Engineer: An acidic surface dotted with hydrophobic side chains asks a binder to cover the greasy parts without burying unpaired charges. That is the problem with our target, a carrier domain-containing protein from Pseudonocardiaceae.

The target sequence: MSAQPFHLEDLMDILEDKAGLPAADRTTDASLTLEAAGLDSLAFLAVQAALETRYGFELPDEGLQHAPFADLVAAVNERLDQVNVA

The starting antibody Fv: VH: QVQLQQWGAGLLKPSETLSLTCGVYGESLSKSIWSWVRQPPGKRLEWIGEIFRSGYTNYHPSLKSRVTISLDMSKNQFSLNLTSVTAADTAVYFCARIGSSNSNNIDPWGQGTLVTVSS VL: DIQMTQSPSFVSASVGDRVTITCRASQGIEKFLAWYQQKPGKAPKLVIYAADNLQSGVPSRFSGSGSGTEFTLTISSLQPEDFATYYCQHFSSPSSFGQGTKLEIK

Modelled complex:
């Protein structure tokens, strides 16, 4: 099994640091969406900006902004180096 | 190693749809992000867009309303459709793989297809 | 969007010369930059990734440096097969290429 370099906890860090997610509202439930977590489309833009700063890329914007956190995490990992995944 | 081979019609009239296909050999489509890039004669390379194995896409904003990139997992192919072409769409079109092995760079590239839009 | 500007647009040089090409980003991109070599009628070929890493199979006379907004590609001793057009590229969405630097034999 390859290790994923980006985890739900990393997404929670970005949302807390850049999108106004209260620390008490951090979650381990990857099935939630930004909307279900009480955040809006500005939160998705904040995620995009953070990813561009950290990794030099942005997530696809067609539909992903409304997707479960699991899909966002998976999309980030698809862009990251996956040499050990093969 | 991974090789990309592309095909499609190279001569179009204005208002037609550009349609190109890229065959991927030596790697499953599910292992990478796939992209199209074009180069008008004598001009710089222009990224068109990319597609993830999940089907999510990113497109250049100036082309977003006319472009579609699609995957065909059963044939291990991906495609480009660009509608309503004009002379400004004349270019060499390349399919390519986005970043493996520690980068988000573009490697390898297909052989290129010159698409000419006549008047 | 991040704009990439290359300089010079054109270099005339002799075999054996040291050549340096510069790329400037309109905002900081850390080391998220690649360099490509393109010969007429051919697809581009990756030379340098992540600003300063040599791609496998590329001769060691090629090197890259820089971070932030200023980047260079250097060829330490130019060979006949190095005459080509060189592009820098920032790979965020939308991806952005420099306008190219054409390297010709003197």

Analyst: Every structure and effect here comes from comparing computed models, not from measurement. Numbering is sequential along each chain, and binder residues are marked heavy or light.

Engineer: What would you expect from heavy S32R with heavy T57V?

Analyst: Expect roughly unchanged binding. Neither this design nor the start has a reliable pose, so there are no contacts to interpret. The start remains the running best.

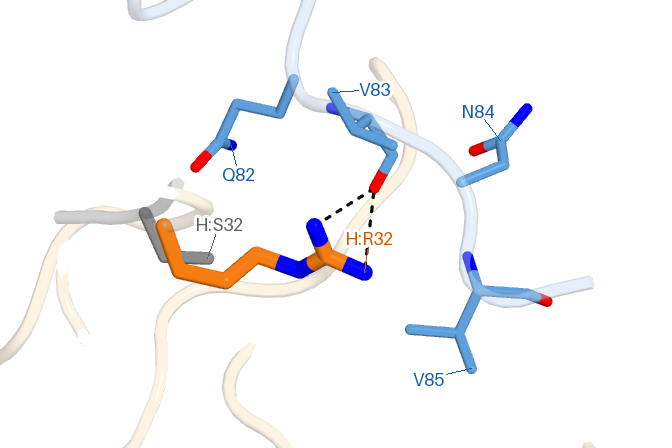
Heavy S32R near target Gln82 to Val85, with the old side chain gray, the new one orange and the target blue. Each close-up shows one of several predicted models, with close polar atoms joined by dashes; some don't hold up in repeat predictions, and the text doesn't count them.

Engineer: Would heavy I33Q with light S93R bind weaker or stronger?

Analyst: Weaker, the prediction says. Placement is still uncertain, so contacts cannot explain it. We keep the start.

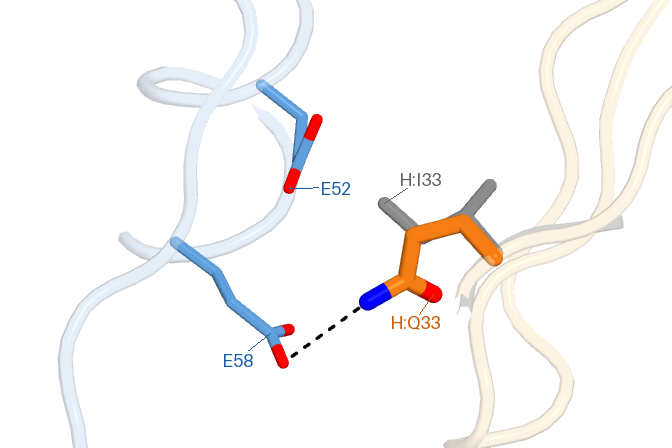
Heavy I33Q, overlaid near target Glu52 and Glu58.

Engineer: I'm curious whether light E30W with light S93G holds the target more firmly.

Analyst: Yes, more firmly as modelled, and this becomes the running best. A credible pose appears, with light Trp30 against target Ala3 and Val83, and light Gly93 grazing target Glu58 and Arg79. Trading a carboxylate for a hydrophobic group plausibly suits an acidic target, though either change could be responsible.

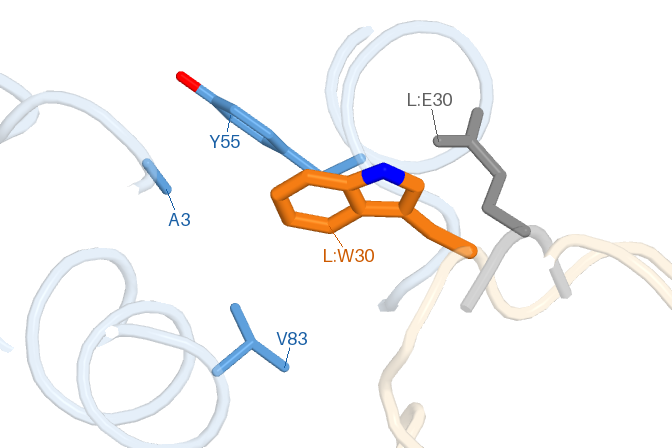
Light E30W, overlaid near target Ala3, Tyr55 and Val83.

Engineer: Do heavy F52V, heavy G99L and light F32K tend to improve or spoil binding?

Analyst: They are predicted to spoil it badly, leaving no dependable pose. Heavy Phe52 rests on target Pro60, Ala75 and Glu78, and light Phe32 on target Phe57, Arg79, Leu80 and Val83. Removing both rings probably costs that packing, while leucine at heavy 99 may crowd target Gln82.

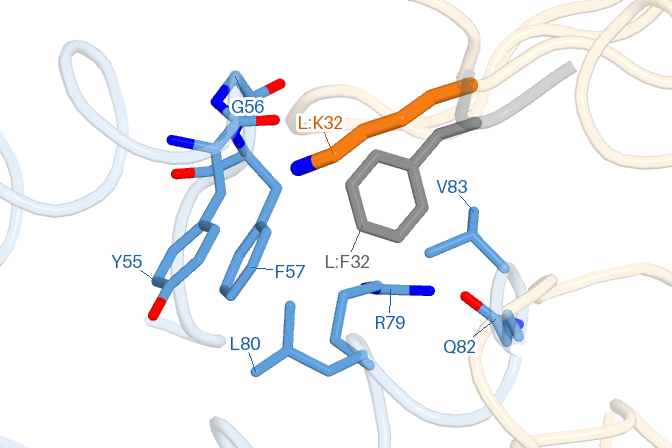
Light F32K, overlaid near target Phe57, Arg79, Leu80 and Val83.

Engineer: What should I expect from light G28Y with light I29F?

Analyst: Expect much weaker binding. Both original residues just brush target Gly56, and the variant has no clear placement. Two added rings may distort the loop carrying light Trp30.

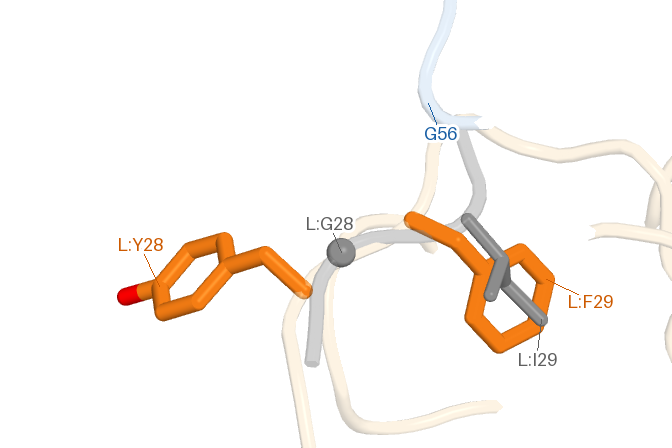
Light G28Y and I29F, overlaid near target Gly56.

Engineer: Would light F32W, S92G and G93A together bind weaker or stronger?

Analyst: Far weaker, by prediction, with the pose now uncertain. Light Ser92 hydrogen-bonds to the backbone of target Gly56 and, like light Phe32, lies against target Phe57. Removing its side chain while enlarging two neighbours may upset that fit.

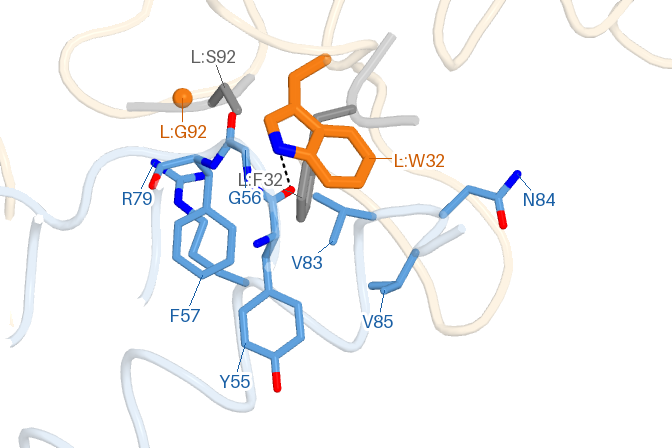
Light F32W and S92G near target Gly56, Phe57, Arg79 and Val83.

Engineer: Does heavy G99L with heavy S101D leave the target more firmly bound?

Analyst: No, far less firmly in the model, and without a trustworthy pose. Heavy Gly99 skims target Gln82, and heavy Ser101 skims target Asp81 and Asn84. Leucine may lack room, or the new aspartate may repel target Asp81.

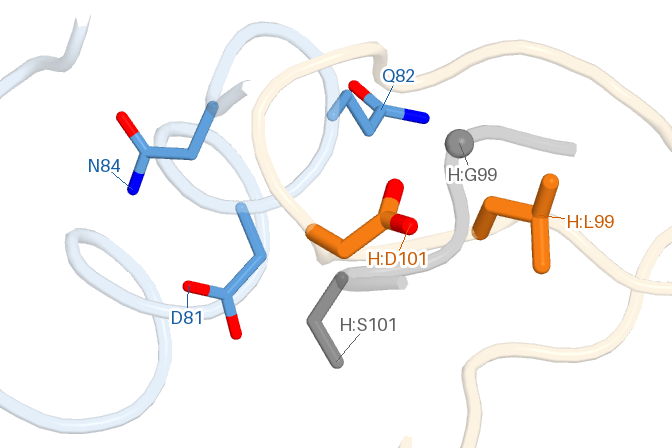
Heavy G99L and S101D, overlaid near target Asp81, Gln82 and Asn84.

Engineer: Do heavy S54A, light F91Y and light P94R help or harm binding?

Analyst: They are predicted to help, and all carry forward. Light Phe91 bonds through its backbone to target Arg79 and packs against Gln82. Tyrosine instead hydrogen-bonds to the backbone of target Gln82 and extends the packing to Val83, which may explain the gain. Heavy Ala54 only grazes the target, and light Arg94 has no stable partner. Elsewhere, light Lys31 reaches target Val83, while contacts with target Ala3 and Leu80 lapse.

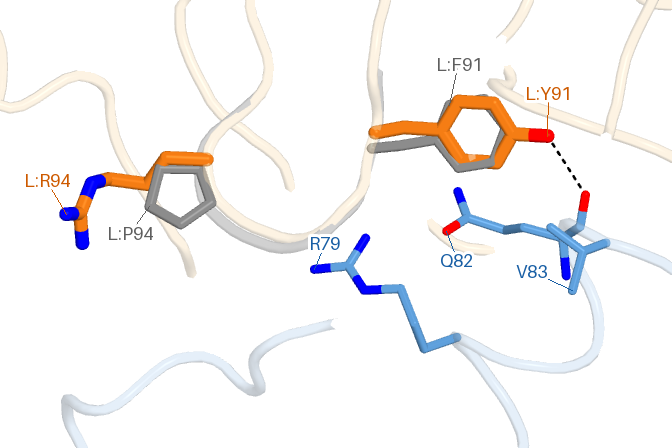
Light F91Y and P94R, with target Arg79, Gln82 and Val83.

Engineer: What would heavy R53G with light G93S do?

Analyst: Expect weaker binding. Heavy Arg53 holds target Glu78 by a salt bridge, packing and a backbone hydrogen bond, whereas glycine hardly reaches it. Heavy Ile98 also loses its bond to target Gln82. Light 93 keeps its faint contacts, so the missing arginine seems the likelier cause.

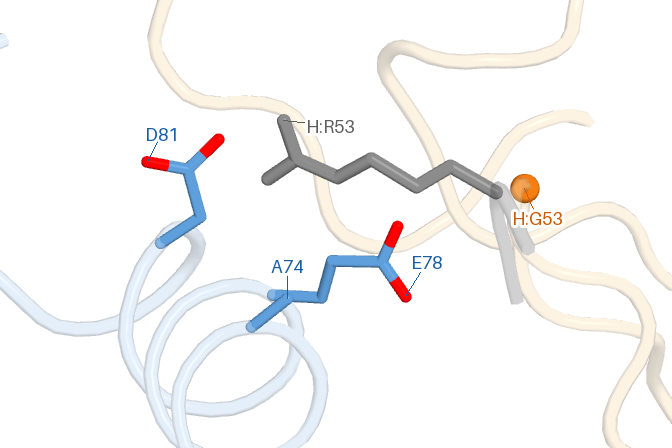
Heavy R53G near target Ala74, Glu78 and Asp81.

Engineer: Would heavy T57L, light W30Y and light G93H bind weaker than the running best, or stronger?

Analyst: Much weaker, as computed, with no settled pose. Light Trp30 covers target Tyr55, Val83 and Val85, which tyrosine may not match. Histidine could also crowd target Glu58 and Arg79, and leucine target Pro60.

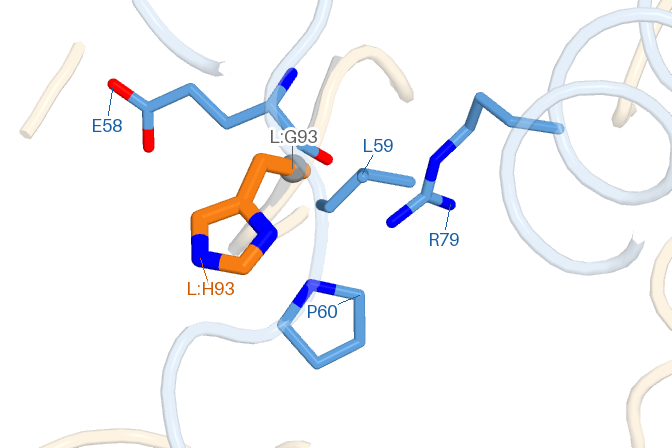
Light G93H, overlaid near target Glu58, Leu59, Pro60 and Arg79.

Engineer: Is the target held more firmly with heavy S101N and light Y91F?

Analyst: No, the predicted hold is far looser. The pose shifts, heavy 101 loses its faint contacts, and light Phe32 trades target Phe57 and Arg79 for Tyr55. Without its hydroxyl, light 91 no longer bonds to target Gln82, a possible trigger.

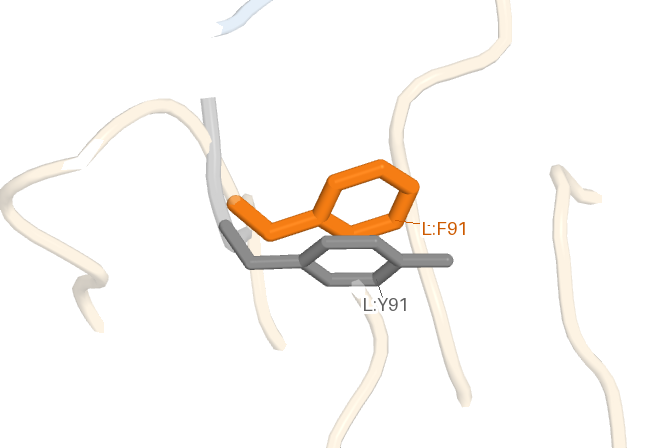
Light Y91F, overlaid, with no target residue close enough to draw.

Engineer: Does heavy I33Q with light W30Y improve or spoil binding?

Analyst: It spoils predicted binding severely, and the pose becomes unreliable. Heavy Ile33 lies against target Glu78, Arg79 and Gln82, whose carbon stems may prefer a nonpolar partner. Both changes have now appeared in two losing designs, though never alone.

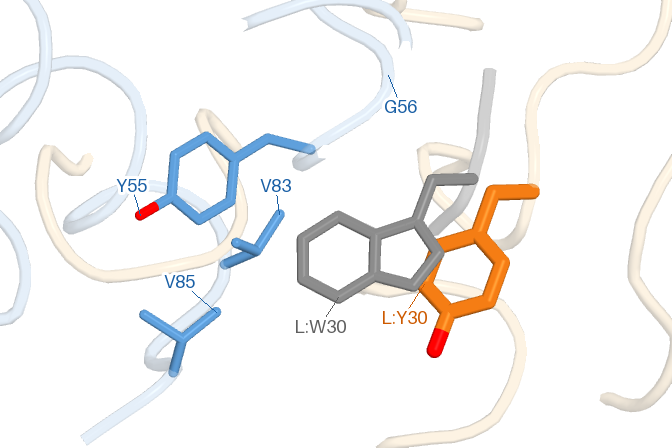
Light W30Y, overlaid near target Tyr55, Gly56, Val83 and Val85.

Engineer: What would you expect from heavy I106G with light W30L?

Analyst: Expect much stronger binding, and both changes join the running best. Light Leu30 sits on target Gly56, giving up tryptophan's broader contacts, and light Lys31 and Phe32 lose some packing. In exchange, heavy Ser100 hydrogen-bonds to the backbone of target Val83, and both it and light Tyr49 meet target Val85. Heavy 106 has no lasting contact before or after, so the smaller residues may work by letting the loops resettle.

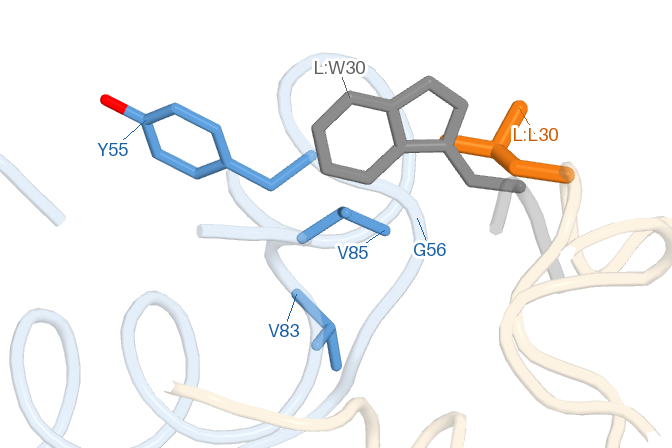
Light W30L near target Tyr55, Gly56, Val83 and Val85.

Engineer: Would heavy I98Q with light S92L bind weaker or stronger?

Analyst: Far weaker, the model suggests. Heavy 98 keeps its backbone bond, light Leu92 packs more closely than serine on target Gly56 and Phe57, and salt bridges form to target Glu58 and Asp61. But heavy Ser100 loses its hold on target Gln82, Val83 and Val85, which apparently matters more.

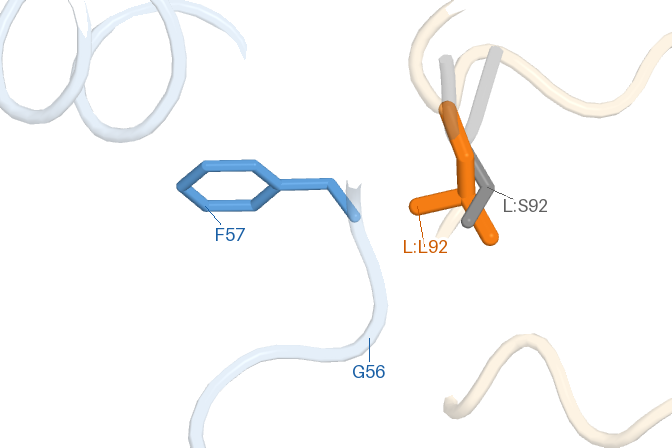
Light S92L near target Gly56 and Phe57.

Engineer: I'm curious whether light F32W with light Y91F gives a firmer hold.

Analyst: No, a looser one is predicted. Tryptophan keeps phenylalanine's packing and adds a hydrogen bond to the backbone of target Tyr55. However, light 91 goes from packing against target Val83 to grazing it, and heavy Ser100 loses its bond to that residue and its contact with target Val85.

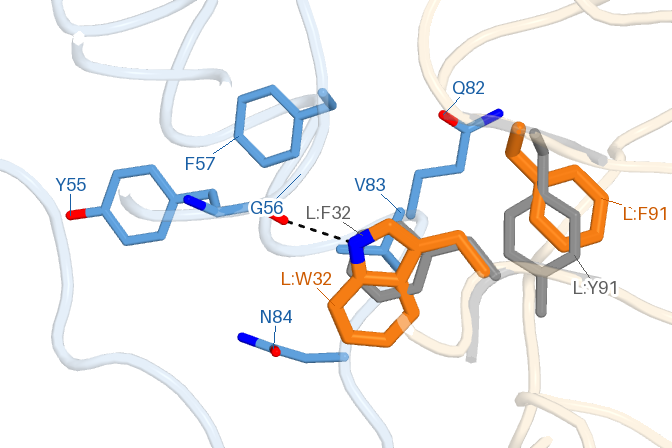
Light F32W and Y91F near target Tyr55, Gly56, Gln82 and Val83.

Engineer: Do heavy G99K, heavy N102L and light R94Q tend to improve or spoil binding?

Analyst: They are expected to spoil it greatly. In the running best, light Arg94 forms a salt bridge with target Asp61, which glutamine cannot do. Heavy 99 and 102 make little or no contact either way, but heavy Ser100 leaves target Gln82, Val83 and Val85 for Asp81. Either loss could contribute.

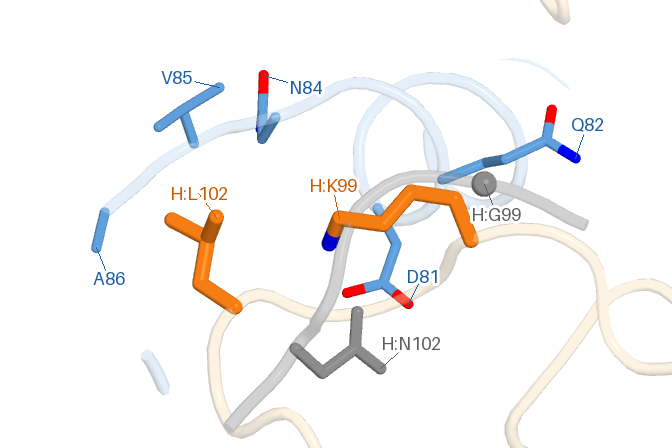
Heavy G99K and N102L, with target Asp81, Gln82, Asn84 and Val85.

Engineer: Which design is best overall?

Analyst: The one carrying heavy S54A and I106G with light E30L, F91Y, S93G and P94R. It is predicted to bind far better than the start, with a confidently modelled interface.

Its sequence: VH: QVQLQQWGAGLLKPSETLSLTCGVYGESLSKSIWSWVRQPPGKRLEWIGEIFRAGYTNYHPSLKSRVTISLDMSKNQFSLNLTSVTAADTAVYFCARIGSSNSNNGDPWGQGTLVTVSS VL: DIQMTQSPSFVSASVGDRVTITCRASQGILKFLAWYQQKPGKAPKLVIYAADNLQSGVPSRFSGSGSGTEFTLTISSLQPEDFATYYCQHYSGRSSFGQGTKLEIK

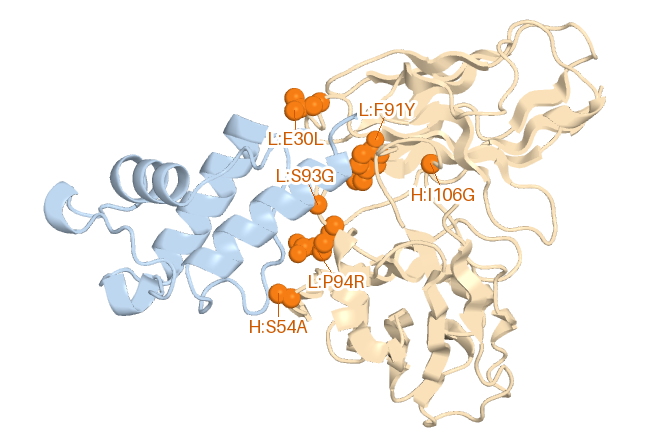
The final complex, with the target pale blue, the binder pale orange and changed side chains as orange spheres.

Engineer: What does this target want from a binder?

Analyst: The predictions favor a grip on the target's Gln82 to Val85 stretch, with hydrogen bonds from heavy Ser100 and the heavy Ile98 backbone, and aromatic packing from light Phe32, Tyr49 and Tyr91. Heavy Ile33 and Phe52 supply nonpolar cover around target Glu78 and Arg79, light Leu30 covers target Gly56, and heavy Tyr56 packs and hydrogen-bonds at target Asp71.

They also favor paired charges: heavy Arg53, Glu50 and Lys64 meet target Glu78, Arg79 and Glu62 respectively, and light Arg94 meets target Asp61.

Since the changes come in groups, the cautions are inferences. Keep glycine at heavy 99 and light 93, avoid rings at light 28 and 29, preserve the aromatic contacts, and distrust any new contact that pulls heavy Ser100 out of place.